Reading a binding site on a dipeptide transporter, one mutation at a time

One arginine on this target meets two acidic side chains of the binder at once. The target is an ABC-type dipeptide transporter from Enterobacteriaceae, possibly a single domain of it, and the binder is an 88-residue minibinder. Structures and binding changes alike are computed predictions; no measurement has confirmed them.

Target sequence: MRRVRGADLAMIFQEPMTSLNPVFTIGEQIAESLRLHQGLGREEALRAAKRMLDQVRIPQAEEMLSRYPHQLSGGMRTRVMIAMALSCRPAGVDSR
Starting binder: PISLKEFLDIVIKLIVRDLLESAGEDEEDVKVKMEAEKEGSNIKSLTVTLKSKKGEVVVKKKGPIDSDEDVLKALLDIADRIEAFLNQ

The predicted pose of the binder on its target:
Amino acid sequence: MRRVRGADLAMIFQEPMTSLNPVFTIGEQIAESLRLHQGLGREEALRAAKRMLDQVRIPQAEEMLSRYPHQLSGGMRTRVMIAMALSCRPAGVDSR
Amino acid sequence: PISLKEFLDIVIKLIVRDLLESAGEDEEDVKVKMEAEKEGSNIKSLTVTLKSKKGEVVVKKKGPIDSDEDVLKALLDIADRIEAFLNQ
């Protein structure tokens, strides 16, 4: 886990990102990713999760936090996946 | 840490996979290519090509992709255009 930050992204993309974990709400998953990869505290991660859903133009982002993956339309699911991917960027994502 | 180009490549492939699943398309029947024109460590333009049995779509984003906001806008536009192609 700690040995490969690129592998962390690959793990996410091979398993959880392609199907989102159905037993957790959207908010739980995004906030956990922000805590894990960006080092945010619990409260900050929840606020950031809502902001990310707003940024991907999901209507009623606060209500979306409590929804599960199976409750999403295809277009909403893709937008949530974009938000999840951005939440996995550690503070040191370097273009080089 | 991975580069911005590597990050975009991973994310775009995941977006395509999700869109194919939603459209009922087999991932093995589709080819995805991402090409980036770089300027130093930044991306000057990005081109995503998706080829399937039904045809081809090319999505090009011009202008620098620097900030998190630039990345977000590019990914949303790419996702929207590919979705439209798959559902035509």
């Amino acid at each position: 886990m700690r040995r490969v930050r690129g592998a962390d992204l690959a793990m996410i993309f091979q398993e959880p990102m392609t199907s989102l974990n159905p037993v957790f709400t959207i908010g739980e998953q995004i906030a956990e990713s922000l805590r894990l990869h960006q080092g945010l505290g619990r409260e900050e991660a929840l606020r950031a999760a809502k902001r990310m859903l707003d940024q991907v133009r999901i209507p009623q982002a606060e209500e979306m936090l409590s929804r599960y993956p199976h409750q999403l339309s295809g277009g909403m699911r893709t937008r949530v996946m974009i938000a999840m991917a951005l939440s996995c960027r550690p503070a040191g994502v370097d273009s080089r | 840490p991975i580069s911005l180009k590597e990050f975009l490549d991973i994310v775009i492939k995941l977006i395509v996979r999700d869109l194919l699943e939603s459209a009922g398309e087999d991932e093995e029947d589709v080819k995805v290519k991402m090409e980036a024109e770089k300027e130093g460590s930044n991306i000057k333009s990005l081109t995503v090509t998706l080829k399937s049995k039904k045809g081809e779509v090319v999505v090009k984003k011009k202008g620098p992709i620097d900030s998190d906001e630039d990345v977000l806008k590019a990914l949303l536009d790419i996702a929207d255009r590919i979705e439209a192609f798959l559902n035509q």

That arginine is the target's Arg77, modelled in salt bridges with the binder's Asp18 and Glu21, both on helix 1. Asp18 also hydrogen-bonds to the target's Thr78. Around this polar spot lies a greasy surface: the binder's Phe7, Val11 and Ile15 on helix 1, and Leu72, Leu75 and Leu76 on helix 2, cover target residues such as Val56, Ile82, Ala85 and Leu86. At the edges, the binder's Asp68 and Asp80 pair with the target's Arg89 and Arg79. Each step below mutates the template, meaning the best design so far.

Step 1. Problem: How would binding to the target shift if the binder took on S3Y/F7E/D18Y/L76W? Solution: It would probably weaken greatly, so the template stays. In the template, Phe7 covers the target's Ala85, Leu86 and Arg89, Asp18 holds Arg77, and Leu76 lies on Val56 and Ile82; Ser3 touches nothing steadily. The mutant gives no trustworthy complex, so its new contacts cannot be read. Three working positions change together, and the blame cannot be divided.

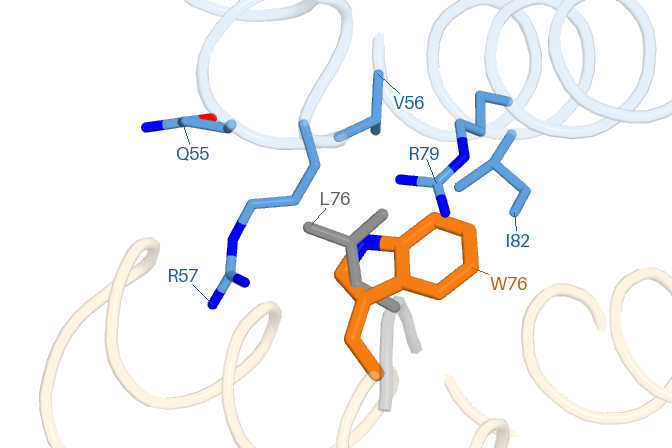
Close-up of L76W, old side chain gray, new one orange, and target residues Gln55, Val56, Arg57, Arg79 and Ile82 blue. In every panel, a dashed line is a polar contact in that particular model; the discussion ignores those that don't recur across predictions.

Step 2. Problem: Is the D18R variant an improvement over the template for binding the target? Solution: No, it is a predicted step backward, and the template is kept. Asp18 pairs with the target's Arg77, hydrogen-bonds to Thr78 and touches Met81. Arg18 still lies against Arg77 and Met81, but now two positive charges sit close together. Repulsion in place of attraction is the likely reason.

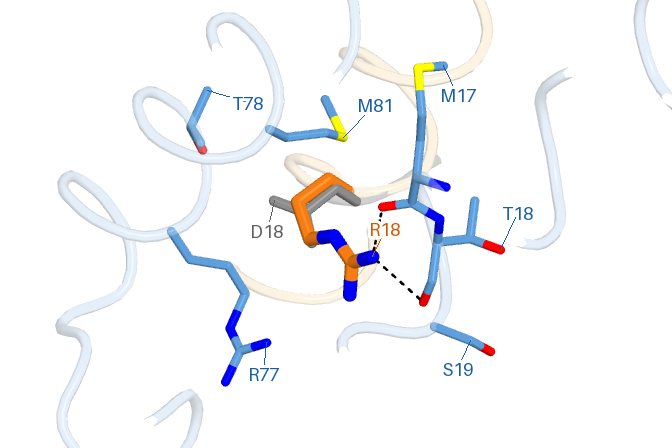
Close-up of D18R with target residues Met17, Thr18, Ser19, Arg77, Thr78 and Met81.

Step 3. Problem: Tell me whether D18V leaves the binder binding the target better or worse than the template. Solution: Neither; predicted binding looks about equal, and the template stays. Val18 gives up the salt bridge and the hydrogen bond but rests against the target's Arg77, Thr78 and Met81, while the binder's Leu14 and Ile15 gain contact with Met81. Perhaps the added nonpolar contact offsets the lost charge pairing, and valine brings no repulsion.

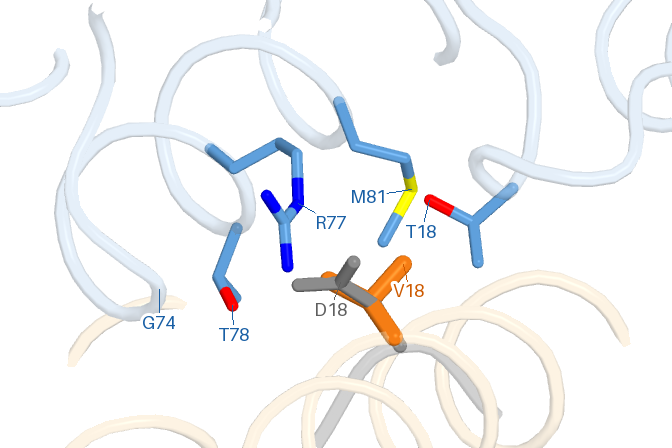
Close-up of D18V with target residues Thr18, Gly74, Arg77, Thr78 and Met81.

Step 4. Problem: Is I10L expected to be affinity-enhancing or affinity-reducing? Solution: Expected to be neither, so the template does not change. Position 10 is on helix 1, where Ile10 touches the target's Phe13. Leu10 touches the same residue. The two side chains are equally greasy and equal in size, which probably explains the tie.

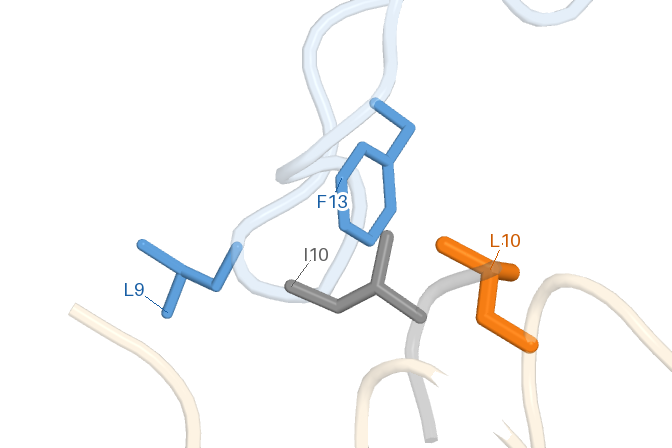
Close-up of I10L with target residues Leu9 and Phe13.

Step 5. Problem: Label the F7Y/L14A/D18Y/D80K variant as gain, loss, or neutral with respect to binding. Solution: A large predicted loss; the template stays. Tyr7 hydrogen-bonds to the backbone of the target's Ala85 and Leu86 and still covers Arg89. Tyr18 hydrogen-bonds to Arg77 but cannot form a salt bridge. Ala14 keeps Phe13 and loses Met17, and Lys80 gives up the salt bridge to Arg79. Losing two charge pairs may matter, but the step does not separate the four mutations.

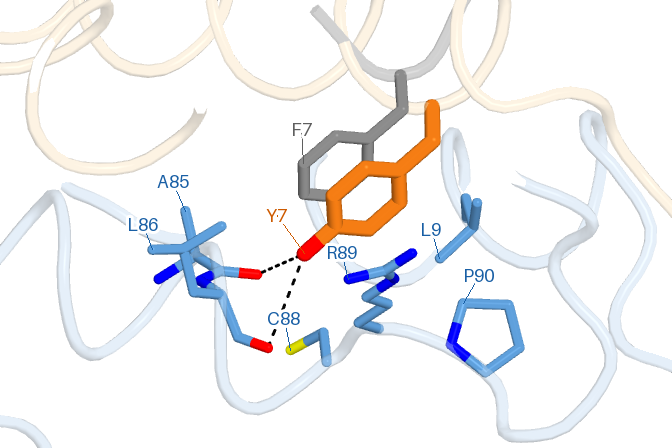
Close-up of F7Y with target residues Leu9, Ala85, Leu86, Cys88, Arg89 and Pro90.

Step 6. Problem: How would binding to the target shift if the binder took on L72R? Solution: It would probably strengthen, and this mutant becomes the new template. Leu72, on helix 2, covers the target's Gln55 and Leu86. Arg72 keeps both, adds Val56, and its side chain hydrogen-bonds to the backbone of Gln55. The binder also shifts: Val71 gains Leu86, Asp80 gains a salt bridge with Arg57, and Phe7 loses Leu86. A long side chain that is greasy along its length and polar at its tip plausibly suits this spot.

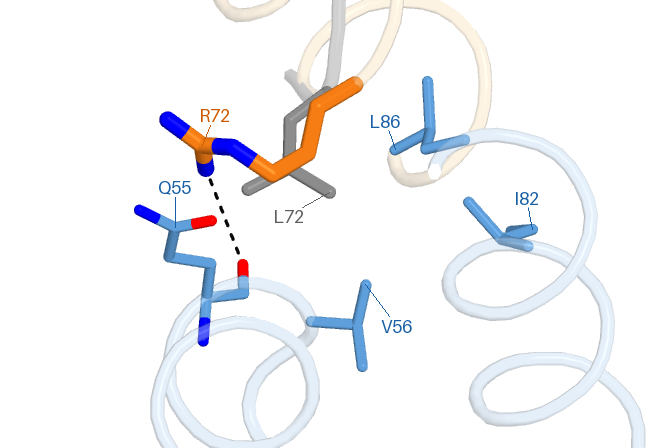
Close-up of L72R with target residues Gln55, Val56, Ile82 and Leu86.

Step 7. Problem: Is the F7Q variant an improvement over the template for binding the target? Solution: No, it is a predicted step backward, and the template is kept. Phe7 now covers the target's Ala85 and Arg89. Gln7 keeps only a faint touch on Arg89 and loses Ala85. A polar side chain without the aromatic ring probably makes a poorer cover here.

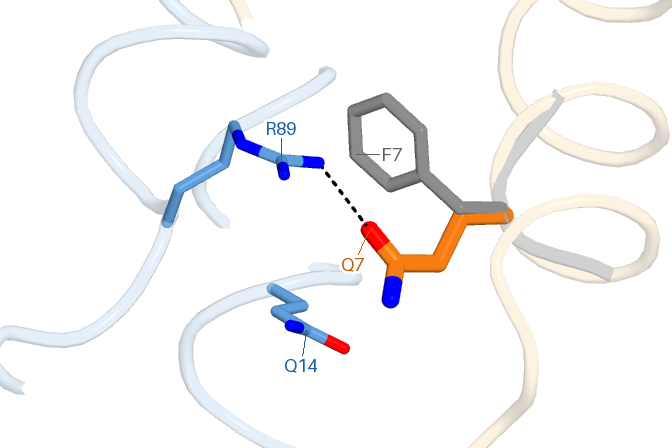
Close-up of F7Q, the old binder laid onto the new pose, with target residues Gln14 and Arg89.

Step 8. Problem: Tell me whether F7Y/I15T/D18F/D80K leaves the binder binding the target better or worse than the template. Solution: Much worse, by prediction, so the template stays. Before the change, Ile15 lies on the target's Thr78 and Ile82, Asp18 holds Arg77, and Asp80 bridges to both Arg57 and Arg79. Afterwards the model settles on no reliable arrangement. Two acids that face arginines are gone, a plausible cost, though the four mutations cannot be weighed separately.

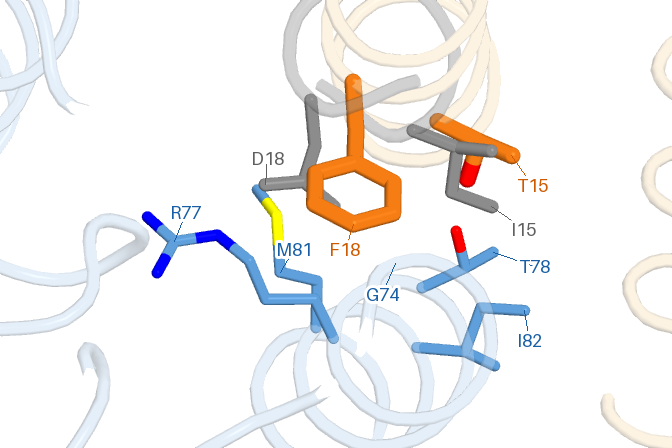
Close-up of D18F and I15T with target residues Gly74, Arg77, Thr78, Met81 and Ile82.

Step 9. Problem: Is L76K expected to be affinity-enhancing or affinity-reducing? Solution: Expected to be strongly reducing; the template remains. Leu76, on helix 2, covers the target's Val56, Arg57 and Ile82. With Lys76 the predicted complex is too uncertain to interpret. This is a single mutation, so the loss belongs to it: a positive charge is probably a poor fit among greasy residues and beside an arginine.

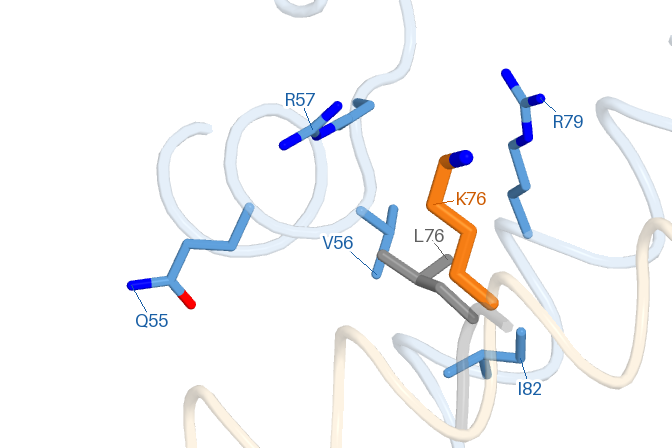
Close-up of L76K with target residues Gln55, Val56, Arg57, Arg79 and Ile82.

Step 10. Problem: Label the L14M/D18K/S41E/L75R variant as gain, loss, or neutral with respect to binding. Solution: A large predicted loss, and the template is unchanged. Asp18 pairs with the target's Arg77, Leu75 covers Ile82, Leu14 makes only slight contact with Met81, and Ser41, in a loop, has no steady contact. No dependable pose emerges for the mutant. Lys18 would bring a positive charge towards Arg77, which may contribute, but the other mutations could too.

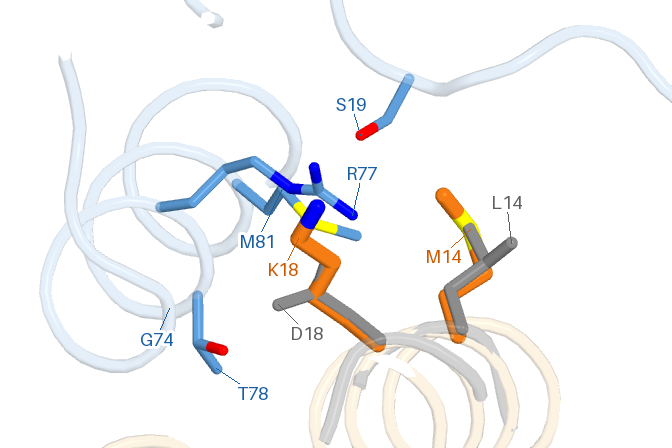
Close-up of D18K and L14M, the variant laid onto the earlier design's pose, with target residues Ser19, Gly74, Arg77, Thr78 and Met81.

Step 11. Problem: How would binding to the target shift if the binder took on I2M/I10R/E28S/K38E? Solution: It would probably strengthen, and the mutant becomes the new template. Yet none of the four positions steadily touches the target, before or after. Position 10 lost its hold on Phe13 in an earlier template, positions 2 and 28 are in loops, and 38 is on a strand. The contacts do not explain the gain, and no single mutation can claim it.

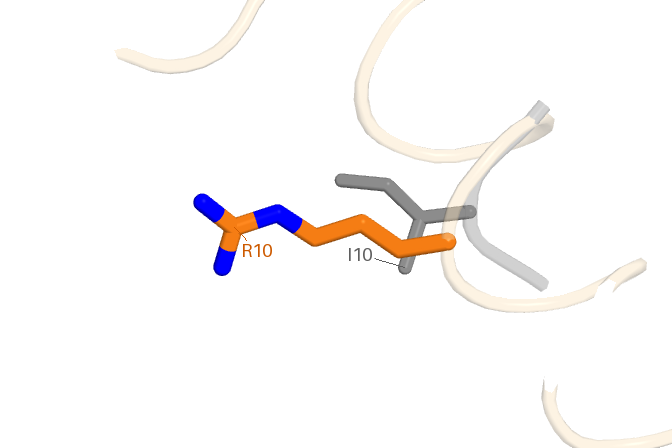
Close-up of I10R, with no target residue near enough to be drawn.

Step 12. Problem: Is the K13R variant an improvement over the template for binding the target? Solution: No, it is predicted to be on par, so the template stays. Lys13, on helix 1, has no steady contact with the target, and neither does Arg13. Both carry a positive charge, so little changes. Asp18 gains a hydrogen bond to the backbone of the target's Thr78, without a visible benefit.

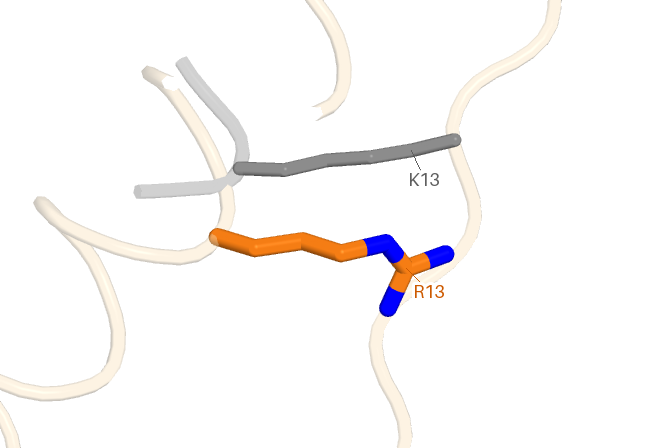
Close-up of K13R, with no target residue near enough to be drawn.

Step 13. Problem: Tell me whether F7K leaves the binder binding the target better or worse than the template. Solution: Much worse, by prediction; the template is kept. Phe7 covers the target's Ala85 and Arg89. Lys7 leaves both, and the binder shifts so that Lys7 lies on Ala10 and Phe13 and hydrogen-bonds to their backbone. The binder's Leu4, Leu8 and Val71 also reach Phe13. These new contacts evidently do not compensate, and a positive charge is probably unwelcome near Arg89.

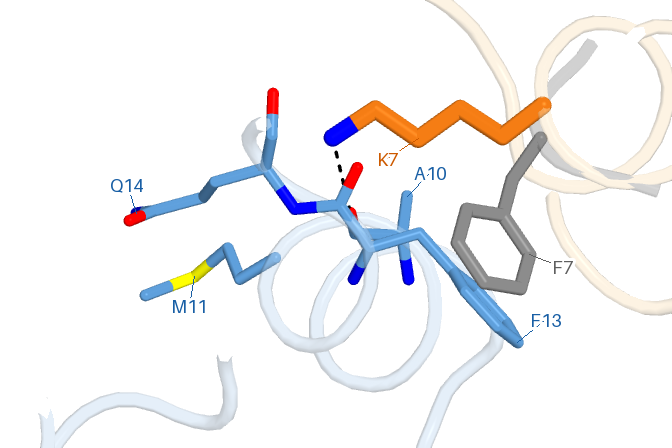
Close-up of F7K, the old binder laid onto the new pose, with target residues Ala10, Met11, Phe13 and Gln14.

Step 14. Problem: Is L76A expected to be affinity-enhancing or affinity-reducing? Solution: Expected to be strongly reducing, so the template stays. Leu76 covers the target's Val56 and Ile82; Ala76 keeps Val56 and loses Ile82. The binder's Arg72 gains a hydrogen bond to Gln55, which does not rescue the design. Alanine is greasy but small, so it probably leaves part of the surface uncovered.

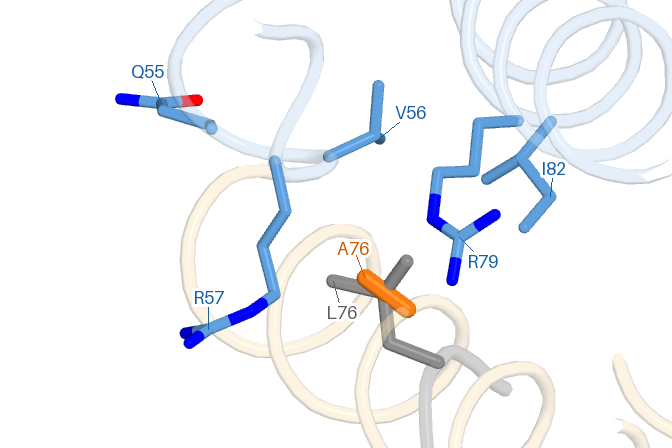
Close-up of L76A with target residues Gln55, Val56, Arg57, Arg79 and Ile82.

Step 15. Problem: Label the L4E/F7L/I15V/L76K variant as gain, loss, or neutral with respect to binding. Solution: A large predicted loss; the template remains. Leu4 only grazes the target's Arg89, while Phe7, Ile15 and Leu76 all do real covering work. The mutant's placement on the target cannot be trusted. L76K is already costly alone and may account for much of this, leaving the other three unjudged.

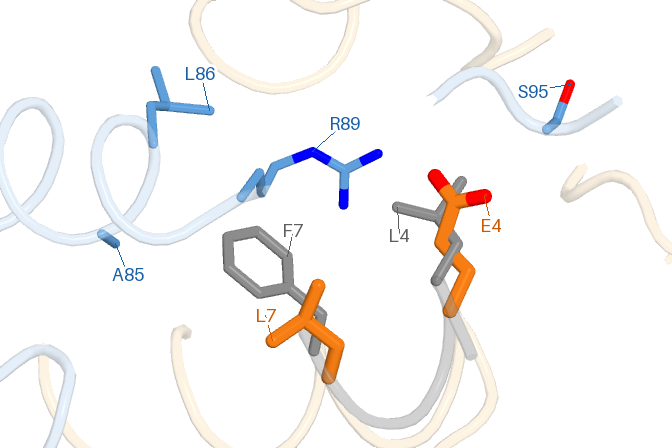
Close-up of F7L and L4E, the variant laid onto the earlier design's pose, with target residues Ala85, Leu86, Arg89 and Ser95.

Step 16. Problem: How would binding to the target shift if the binder took on D18V/D66S/R72H/D80N? Solution: It would probably weaken greatly, and the template stays. Asp18 pairs with the target's Arg77 and Asp80 with Arg57, Arg72 holds the backbone of Gln55, and Asp66, in a loop, just reaches Ser95. The mutant yields no readable interface. Three acids disappear at once on a site rich in arginine, a likely but unproven cause.

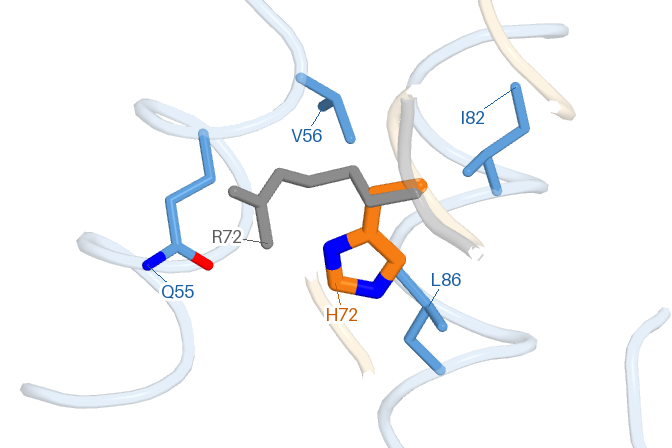
Close-up of R72H, the variant laid onto the earlier design's pose, with target residues Gln55, Val56, Ile82 and Leu86.

Step 17. Problem: Is the L4Y/F7I/V11Q/R72L variant an improvement over the template for binding the target? Solution: No, it is a large predicted step backward, and the template is kept. The binder shifts. Ile7 moves from the target's Ala85 and Arg89 to Ala10 and Phe13, Gln11 trades Ala85 for Phe13, and Tyr4 has no steady contact. Leu72 loses the hydrogen bond to Gln55 and keeps only light contacts, and the binder's Asp68 ends up near Asp8, like charge facing like. The mutations cannot be separated.

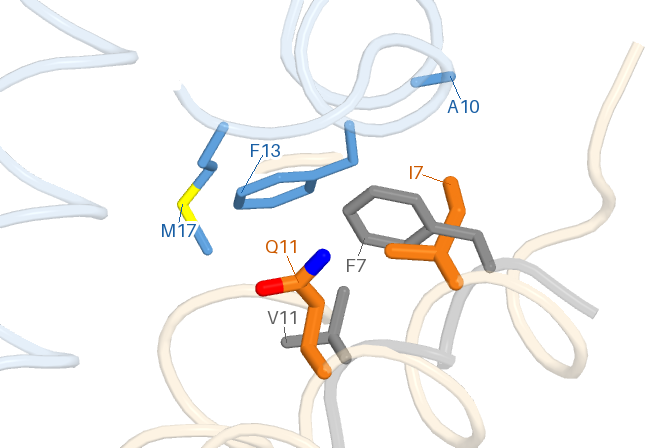
Close-up of F7I and V11Q, the old binder laid onto the new pose, with target residues Ala10, Phe13 and Met17.

The best design overall is the one from step 11, carrying L72R and I2M/I10R/E28S/K38E. It is predicted to bind far better than the start, with a confidently modelled interface.

Final binder: PMSLKEFLDRVIKLIVRDLLESAGEDESDVKVKMEAEEEGSNIKSLTVTLKSKKGEVVVKKKGPIDSDEDVRKALLDIADRIEAFLNQ

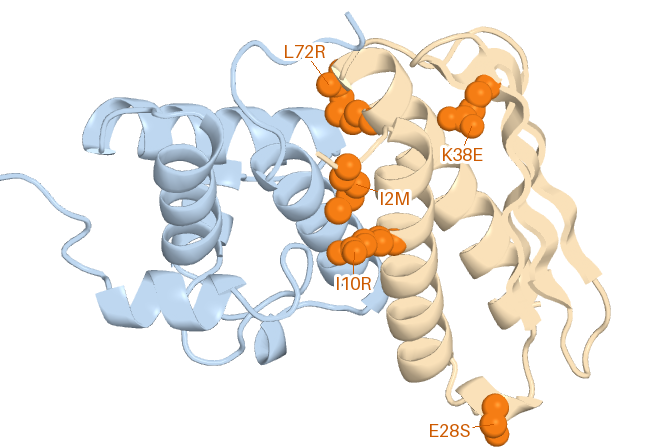
The whole final complex, target pale blue and binder pale orange, with side chains that differ from the start as orange spheres.

What does this target want from a binder? The predictions favor a greasy core edged with acids. Position 76 needs a large aliphatic side chain over the target's Val56 and Ile82: alanine and lysine each cost a lot alone. Position 7 favors phenylalanine against Ala85 and Arg89; glutamine is worse and lysine much worse, while tyrosine, leucine and isoleucine were tried only in mixed company. Ile15 and Leu75 cover Ile82, and Val11 covers Ala85, but none was tested alone.

At position 72, arginine is favored over leucine, combining greasy contact with a hydrogen bond to the backbone of Gln55. At position 18, aspartate suits Arg77 and valine does about as well, but arginine does not. Asp68, Asp80 and Glu21 pair with Arg89, Arg57 and Arg77 in the final model; keeping them acidic is sensible, though no single mutation tests it. Above all, avoid placing positive charge against the target's arginines or its greasy patch, unless, like Arg72, it finds a polar partner. Positions away from the interface may still matter, as step 11 suggests, for reasons the contacts do not show.